The target is the RNA-binding protein Hfq from Nitrosomonadaceae.

Target sequence: MDNKKRCLQDLFLTALQEEGIPTLIYLINGIKLQGKIDSFDQETVLLKNSVTQMVYKHSISTVVPTRDFTVPL

Starting nanobody, numbered sequentially along the chain: QVQLVESGGGSVQAGGSLRLSCAASGRTSSIKWMAWFRQAPGKERENVAVIFIKTGRPYYAESVKGRFTISRDNAKNTVYLQMNSLKPEDTAVYYCAAGTRYVDSYGNEKAEVYWGQGTQVTVSS

This is the structural model for those sequences.
């Protein structure tokens, strides 16, 4: 397992969650979701807008923040 | 904006302990996270520990989990890195970093990372 890659992913998602950055999540099937990162674990991300959606990480293509922010990488 | 001043580096035998300090000054209300990085000769700079300011949530590199603790003084803009059970592999220059985000007087969002000067930590076997 590549602990560096997991650490980068966790830090990126944590920064988005902590600052409440409006974020787009693109799924591998082409669907675009939007909201804020509410929480996440090893396999899933909870994305919140008017409702909270559970998104499986293996279905995610790209996570696109819509505001500038910094990540401790 | 933000100035970071590190202290507490030095030399210690393997198994020993050191405590690093990083004091932030300037536009400190814009700080969203503070972190310790390190760079050993011939290696890339790597993240060691992070503390997110809003929640106080810490993150640690796997190589230091259980041995290092990042903490923040609630009354000050100072973070600490308590380093226990030090190994020769921990020898590096340790850098404090702060991630900031703010809206300037023109309404533009700014996100910047500020770095300290670094402090040498040497662990001899």
């Amino acid at each position: 397992m590549d602990n560096k890659k997991r650490c980068l992913q966790d830090l990126f998602l944590t920064a988005l969650q902590e600052e409440g950055i409006p974020t787009l999540i693109y799924l591998i099937n082409g669907i675009k979701l939007q909201g804020k990162i509410d929480s996440f674990d090893q396999e899933t991300v909870l994305l919140k807008n008017s409702v909270t959606q559970m998104v499986y990480k293996h279905s995610i293509s790209t996570v696109v923040p819509t505001r500038d922010f910094t990540v401790p990488l | 904006q933000v100035q970071l001043v590190e202290s507490g580096g030095g030399s210690v035998q393997a198994g020993g302990s050191l405590r690093l300090s990083c004091a932030a000054s300037g536009r400190t209300s814009s700080i969203k996270w503070m972190a310790w990085f390190r760079q050993a000769p011939g290696k890339e700079r790597e993240n060691v520990a992070v503390i997110f300011i809003k929640t106080g949530r810490p993150y640690y590199a796997e190589s230091v989990k259980g041995r290092f603790t990042i903490s923040r003084d609630n009354a000050k803009n100072t973070v600490y890195l308590q380093m226990n059970s030090l190994k020769p592999e921990d020898t590096a220059v340790y850098y404090c970093a702060a991630g900031t985000r703010y809206v300037d007087s023109y309404g533009n969002e700014k996100a910047e990372v500020y770095w300290g000067q670094g402090t040498q930590v040497t662990v001899s076997s």

All structures and binding outcomes described here are computed predictions, not measurements.

## Step 1: Positions 33 and 109

Put simply, p.Trp33Ala with p.Glu109Trp is predicted to make this binder stick far less tightly. In the starting design, Trp33 of CDR1 lies against target Thr70, Val71 and Pro72 and hydrogen-bonds to Thr70, while Glu109 of CDR3 touches target Arg67. The variant cannot be placed reliably on Hfq. Losing the broad indole ring is a plausible cause, but either mutation could be responsible. The starting design remains the incumbent.

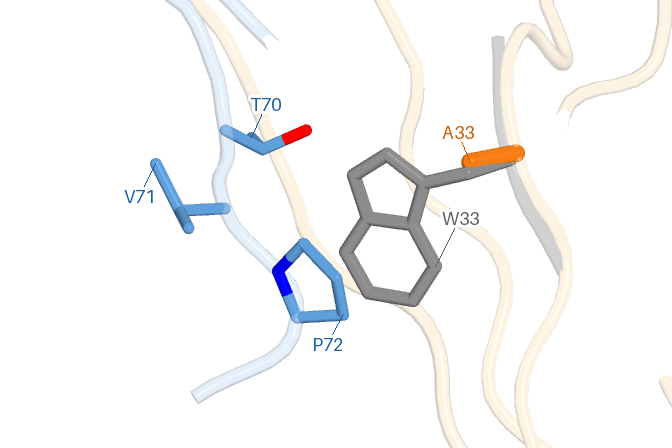
The p.Trp33Ala variant is overlaid on the earlier pose beside target Thr70, Val71 and Pro72, with the old side chain gray, the new one orange and target residues blue. Here and below, any dashes link polar atoms that lie close in one sampled model; the text counts only contacts that most of the models share.

## Step 2: Positions 54 and 55

Here p.Lys54Arg and p.Thr55Leu are examined. Predicted binding is enhanced, and both enter the incumbent. In CDR2, Lys54 only grazes target Glu18, whereas Arg54 rests against it and hydrogen-bonds to the target backbone at Gln17 and Glu18. Binder Leu55 gives up threonine's side-chain hydrogen bond to Glu18, but bonds to it through the backbone and also covers Gln17. Although binder Arg57 loses its packing against target Thr14, the pair appears to fit this helix more closely.

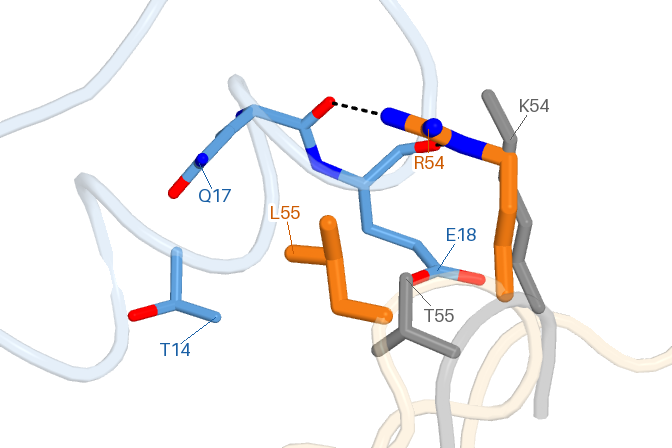
Mutations p.Lys54Arg and p.Thr55Leu are shown with target Thr14, Gln17 and Glu18.

## Step 3: Positions 55 and 111

Relative to the incumbent, p.Leu55Asn with p.Ala111His gives a far poorer predicted binder. No dependable binding geometry emerges. In the incumbent, Ala111 sits against target Asp68 and Phe69, where histidine may be too bulky, and Leu55 offers a nonpolar surface that asparagine lacks.

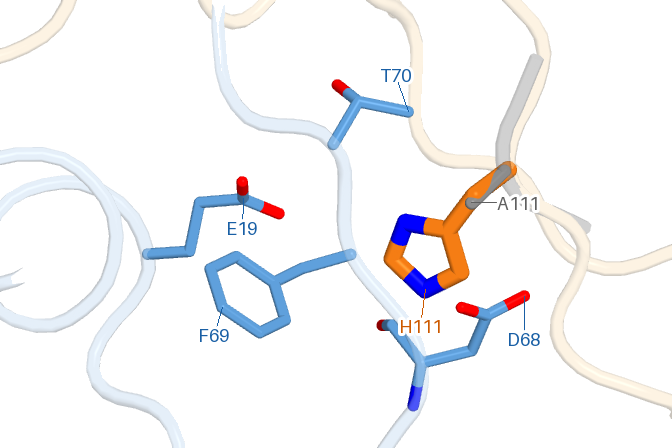
The p.Ala111His variant is overlaid on the earlier pose near target Asp68 and Phe69.

## Step 4: Positions 99 and 108

With p.Gly99Arg and p.Asn108Ser, the binder is expected to bind more tightly, and both are kept. In CDR3, Gly99 hardly reaches target Thr70, but Arg99 forms a salt bridge with target Glu19 and a hydrogen bond to the backbone of target Asp68. Binder position 108 makes no lasting contact before or after, so arginine is the likelier contributor, though it is not tested alone. Elsewhere, binder Trp33 lets go of Thr70, while framework Asn47 gains a backbone-to-backbone hydrogen bond with target Leu73.

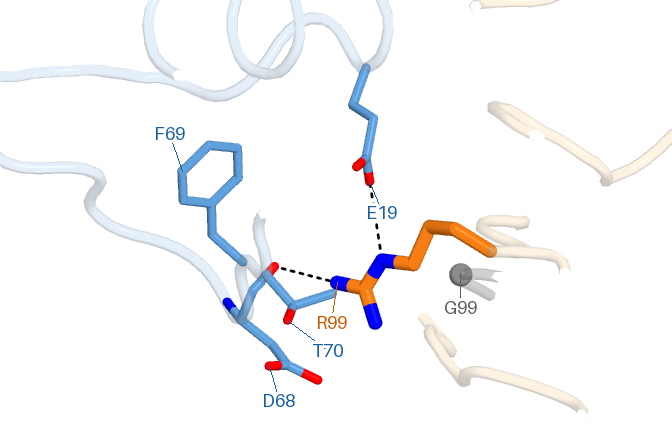
Mutation p.Gly99Arg is shown with target Glu19, Asp68 and Thr70.

## Step 5: Positions 52 and 55

With p.Phe52Leu and p.Leu55Ile, the binder's modelled hold on the target loosens greatly. The incumbent's Phe52 spans target Leu11, Thr14, Ala15 and Glu18, and the variant finds no convincing placement. Leucine may cover this helix face less well than a flat ring, and isoleucine's branch near the backbone may disturb the loop. Preserving hydrophobicity is evidently not enough.

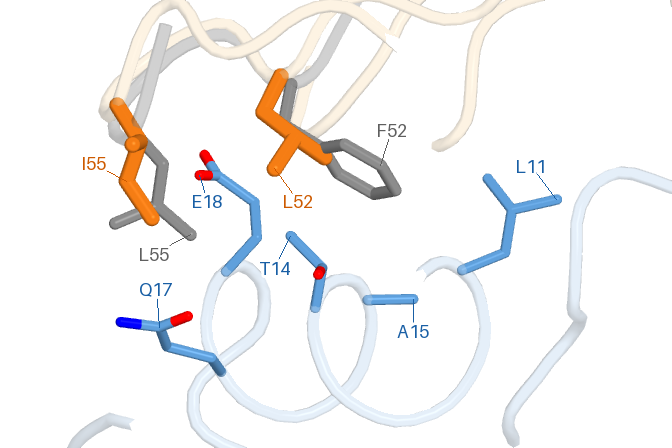
Mutations p.Phe52Leu and p.Leu55Ile are shown with target Leu11, Thr14, Ala15, Gln17 and Glu18.

## Step 6: Positions 54 and 55

Combining p.Arg54Lys with p.Leu55Ser is likely a major setback. Binder Lys54 loses arginine's hydrogen bond to the backbone of target Gln17 and its packing against target Glu18. Binder Ser55 adds a hydrogen bond to Glu18 but no longer covers either residue. That polar contact seems a poor exchange for the lost fit.

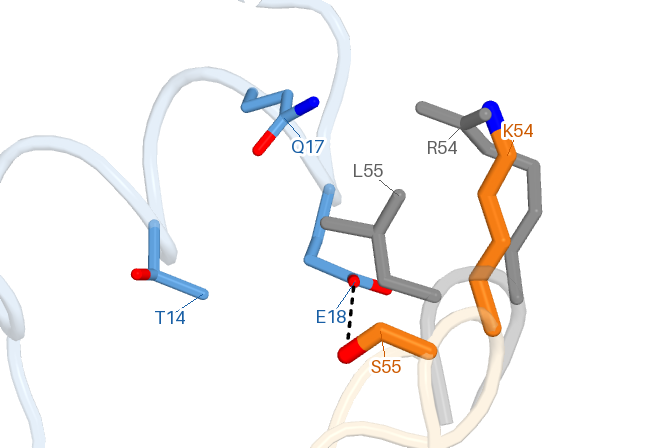
Mutations p.Arg54Lys and p.Leu55Ser appear beside target Gln17 and Glu18.

## Step 7: Positions 55 and 57

Put simply, p.Leu55Tyr with p.Arg57His is predicted to make the binder stick much less tightly. Binder Tyr55 retains leucine's contacts. Binder Arg57, however, hydrogen-bonds to target Thr14 and Gln17, and the shorter histidine merely brushes Thr14. Binder Arg54 also loses its bond to Gln17. Reduced reach at position 57 is a reasonable explanation, although tyrosine may contribute.

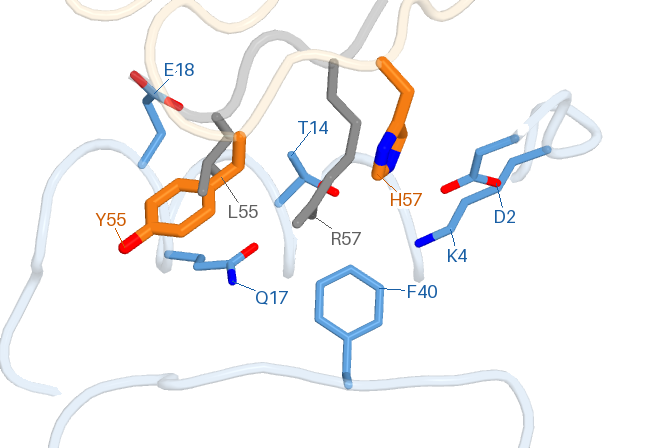
Mutations p.Leu55Tyr and p.Arg57His appear with target residues including Thr14, Gln17 and Glu18.

## Step 8: Positions 58 and 59

Here p.Pro58Val and p.Tyr59Phe are examined. Computed binding is enhanced, and both are carried forward. Binder position 58 has no persistent contact with Hfq in either form. Binder Phe59 lies against target Asp10, Leu11 and Thr14 as tyrosine does, but lacks the hydroxyl that bonds to Thr14. The contacts do not explain the gain, though they suggest that this hydrogen bond is dispensable.

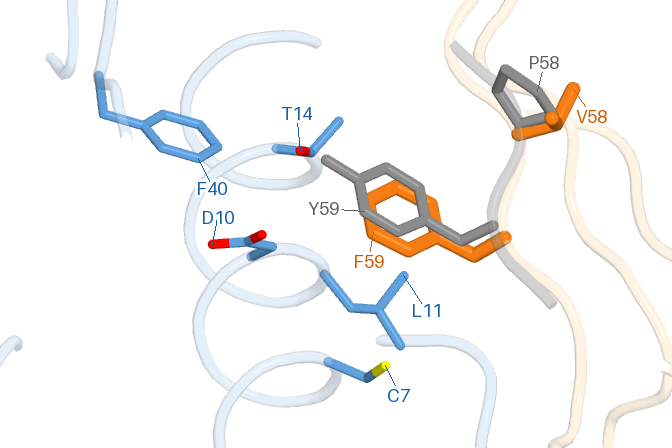
Mutations p.Pro58Val and p.Tyr59Phe are shown with target Asp10, Leu11 and Thr14.

## Step 9: Positions 55 and 101

Relative to the incumbent, p.Leu55Lys with p.Arg101His makes a much poorer binder in the prediction. Binder Arg101 forms a salt bridge with target Glu19, touches Ile21 and bonds to the Asp68 backbone. Histidine, shorter and mostly neutral, manages only hydrogen bonding to Glu19. Binder Lys55 scarcely meets target Gln17 and Glu18, so both mutated sites lose contacts. A new salt bridge from binder Arg54 to Glu18 does not appear to compensate.

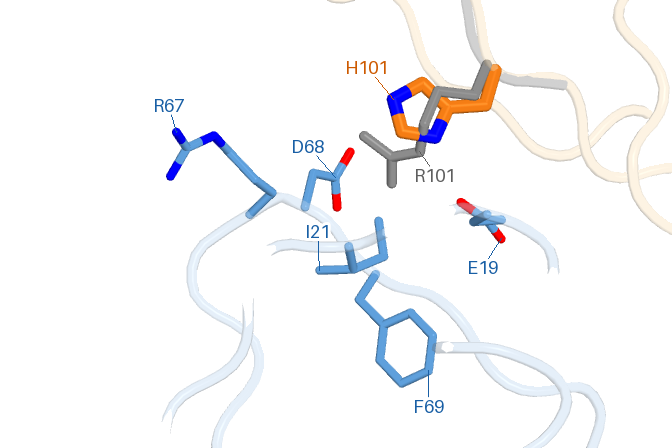
Mutation p.Arg101His is shown with target Glu19, Ile21 and Asp68.

## Step 10: Positions 55 and 99

With p.Leu55Asp and p.Arg99Pro, the binder is expected to bind far less tightly. Binder Asp55 brings a negative charge close to target Glu18, probably causing repulsion. Binder Pro99 cannot reproduce arginine's links to target Glu19 and Asp68, and framework Asn47 loses its contacts with target Pro72 and Leu73. Both mutations reduce charge complementarity with this acidic patch.

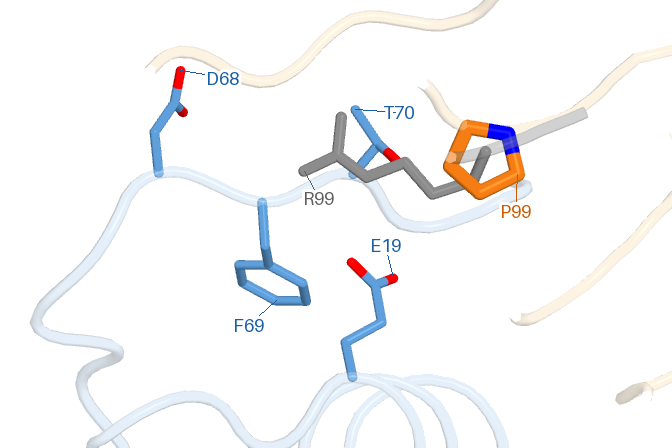
Mutation p.Arg99Pro appears beside target Glu19, Asp68 and Thr70.

## Step 11: Positions 53 and 55

With p.Ile53Thr and p.Leu55Ser, the predicted hold on the target loosens sharply. Binder Ile53 has only a glancing contact with target Glu18, and threonine has none that lasts. Binder Ser55 again trades packing against target Gln17 and Glu18 for a hydrogen bond. The echo of step 6 points toward the loss of leucine, although position 53 could influence loop shape.

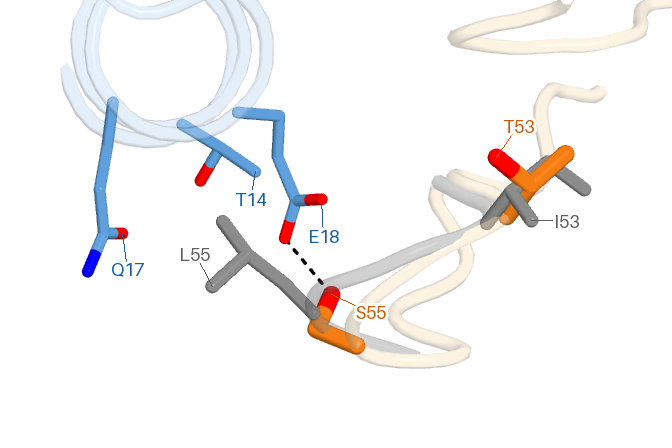
Mutations p.Ile53Thr and p.Leu55Ser are shown with target Thr14, Gln17 and Glu18.

## Step 12: Positions 33 and 52

Pairing p.Trp33Ile with p.Phe52Gln is likely a large setback. The variant has no trustworthy bound arrangement, so only the old contacts guide us. It removes the binder's Trp33 ring from target Pro72 and its Phe52 ring from the helix face around target Leu11 and Ala15. Polar glutamine is probably ill suited to that nonpolar surface.

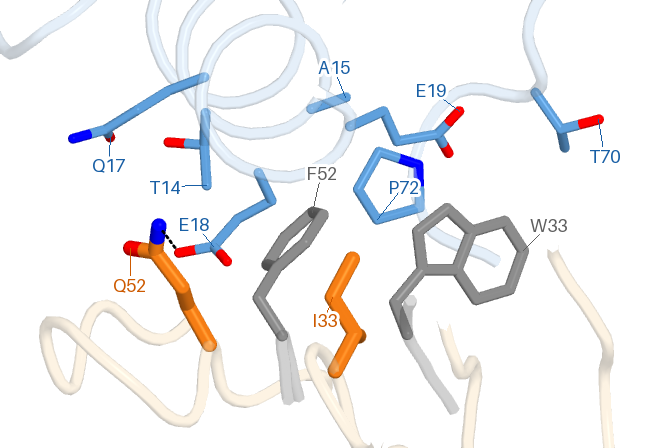
Mutations p.Trp33Ile and p.Phe52Gln appear with target Thr14, Ala15, Glu18 and Pro72.

## Step 13: Positions 33 and 55

Put simply, p.Trp33His with p.Leu55Arg makes the modelled binder stick far less tightly. Binder His33 still touches target Pro72, and binder Arg55 gains a salt bridge with target Glu18. However, packing against target Gln17 disappears, as do binder Arg54's hydrogen bonds to Gln17 and Glu18. An attractive charge pair may thus come at the expense of neighboring interactions.

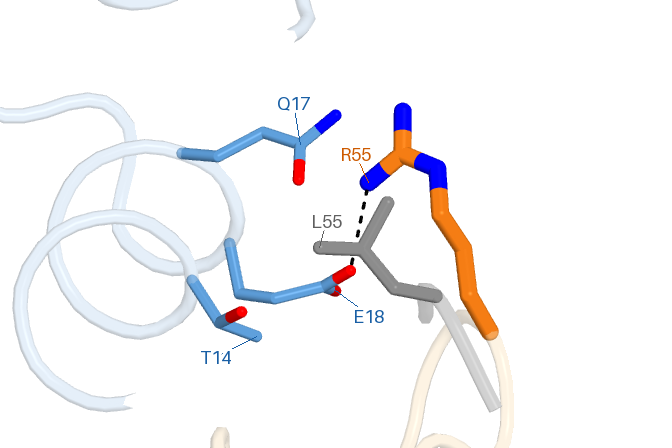
Mutation p.Leu55Arg is shown with target Gln17 and Glu18.

## Step 14: Positions 33 and 59

Here p.Trp33Arg and p.Phe59Tyr are examined. Predicted binding is diminished. Binder Arg33 gains a salt bridge with target Glu19 and bonds to the target backbone at Thr70 and Pro72. Binder Tyr59 adds hydrogen bonds to target Asp10 and Thr14. Meanwhile, binder Asn47 releases target Leu73, and binder Val50 releases Pro72. The new polar contacts may not repay these losses and the cost of shedding water.

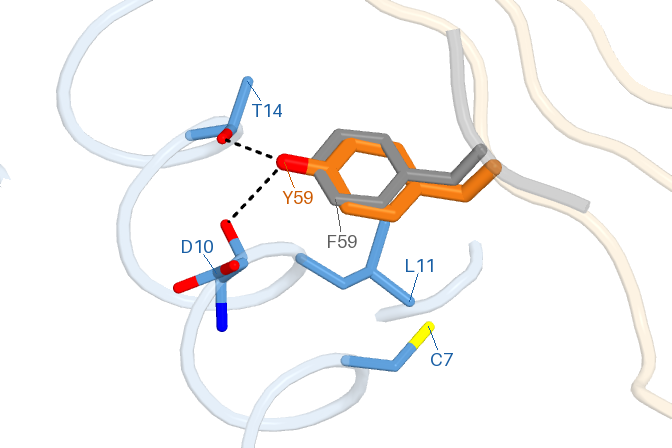
Mutation p.Phe59Tyr is shown with target Cys7, Asp10, Leu11 and Thr14.

## Step 15: Positions 59 and 99

Relative to the incumbent, p.Phe59Tyr with p.Arg99Asn gives a poorer predicted binder. Binder Tyr59 restores the hydrogen bond to target Thr14. Binder Asn99 bonds to target Glu19 and Thr70, but lacks arginine's salt bridge and its link to target Asp68. Binder Trp33 returns to Thr70 as binder Asn47 leaves target Pro72 and Leu73. This largely reverses the shift in step 4, suggesting that position 99 affects how this target loop is held.

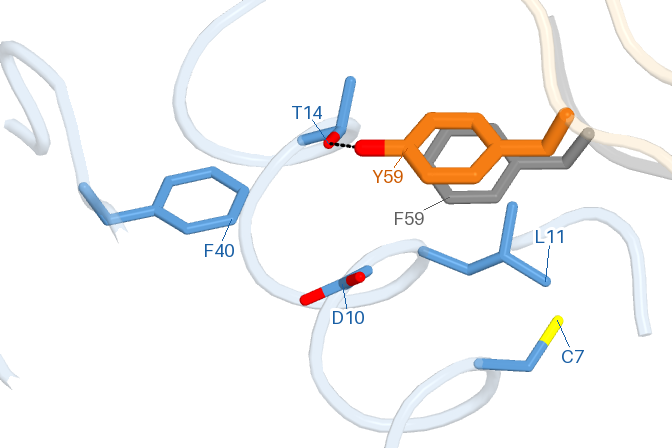
Mutation p.Phe59Tyr appears with target Asp10, Leu11, Thr14 and Phe40.

## Step 16: Positions 52 and 99

With p.Phe52Gln and p.Arg99Lys, the binder is expected to bind much less tightly. No reliable complex is obtained. Lysine keeps the positive charge at binder position 99, though not arginine's broad hydrogen-bonding group. Because the other variants lacking binder Phe52 behave similarly, the missing ring is a likely cause, and lysine cannot be judged separately.

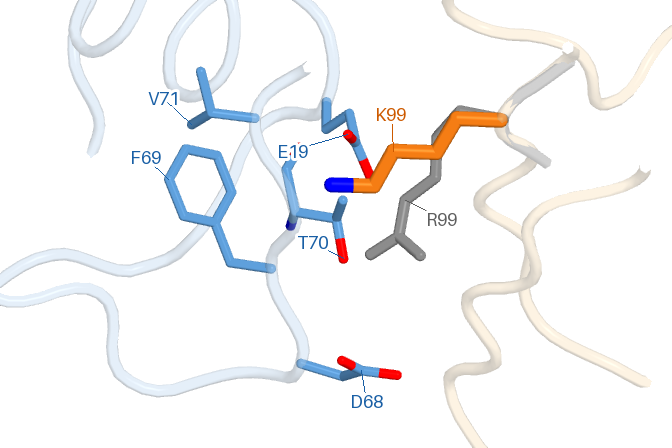
The p.Arg99Lys variant is overlaid on the earlier pose near target Glu19, Asp68 and Thr70.

## Step 17: Positions 59 and 99

With p.Phe59Asn and p.Arg99Tyr, the computed hold on the target loosens greatly. Binder Asn59 still touches target Leu11 and finds a hydrogen bond to target Arg6, but no longer covers Asp10 and Thr14. Binder Tyr99 leans on target Thr70 without engaging Glu19 or Asp68. The losses of aromatic packing and charge pairing may both matter.

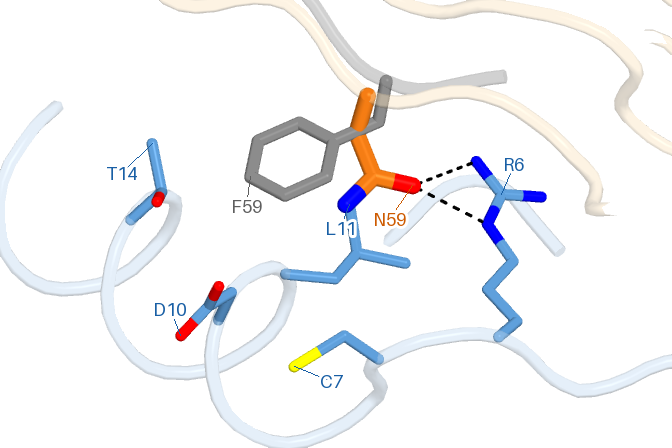
Mutation p.Phe59Asn is shown with target Arg6, Asp10, Leu11 and Thr14.

## Step 18: Positions 55 and 109

Combining p.Leu55Tyr with p.Glu109Ile is likely a severe setback. In the incumbent, Glu109 forms a salt bridge with target Arg67, which isoleucine can only rest against. Binder Tyr55 keeps its backbone hydrogen bond to target Glu18 but loses leucine's packing, and binder Arg54 loses its bond to target Gln17. Tyrosine does pack in step 7, so its fit seems to depend on context.

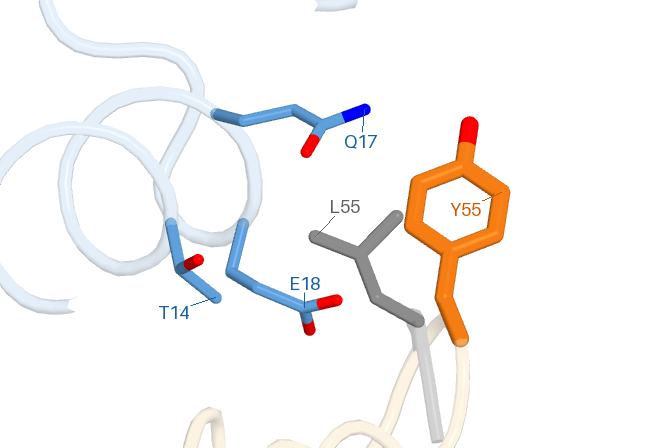
Mutation p.Leu55Tyr is shown with target Thr14, Gln17 and Glu18.

## What the predictions favor

The best design is the incumbent from step 8, carrying p.Lys54Arg, p.Thr55Leu, p.Pro58Val, p.Tyr59Phe, p.Gly99Arg and p.Asn108Ser. Its interface is confidently modelled, and it is predicted to bind far better than the starting nanobody.

Final sequence: QVQLVESGGGSVQAGGSLRLSCAASGRTSSIKWMAWFRQAPGKERENVAVIFIRLGRVFYAESVKGRFTISRDNAKNTVYLQMNSLKPEDTAVYYCAARTRYVDSYGSEKAEVYWGQGTQVTVSS

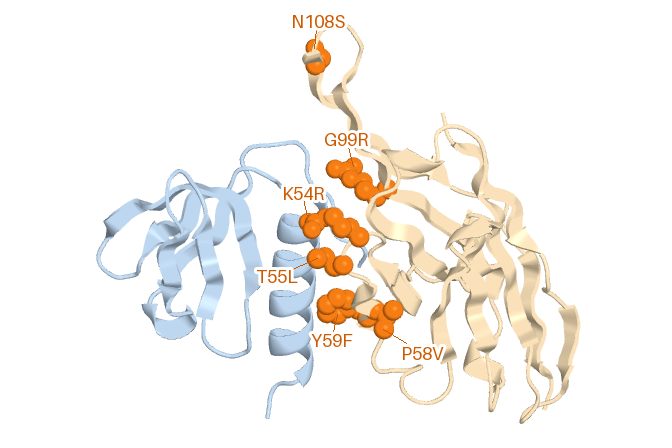
The whole final complex shows Hfq in pale blue and the binder in pale orange, with side chains that differ from the start as orange spheres.

Because every step pairs two mutations, preferences at single positions are inferences. Along the target helix from Asp10 to Glu18, the predictions favor a CDR2 with phenylalanine at 52 and 59, leucine at 55 for packing, and long, hydrogen-bonding arginines at 54 and 57.

In CDR3, they favor arginines at 99 and 101, each joining target Glu19 to the Asp68 backbone, along with glutamate at 109 opposite target Arg67 and a small residue at 111. Binder Trp33, Phe37, Asn47 and Val50 gather around target Pro72, with Asn47 also pairing with the backbone of target Leu73.

The predictions argue against removing the aromatic rings, shortening the arginines or placing an acid beside target Glu18. They also discourage trading close packing for an extra hydrogen bond or salt bridge, especially at binder position 55.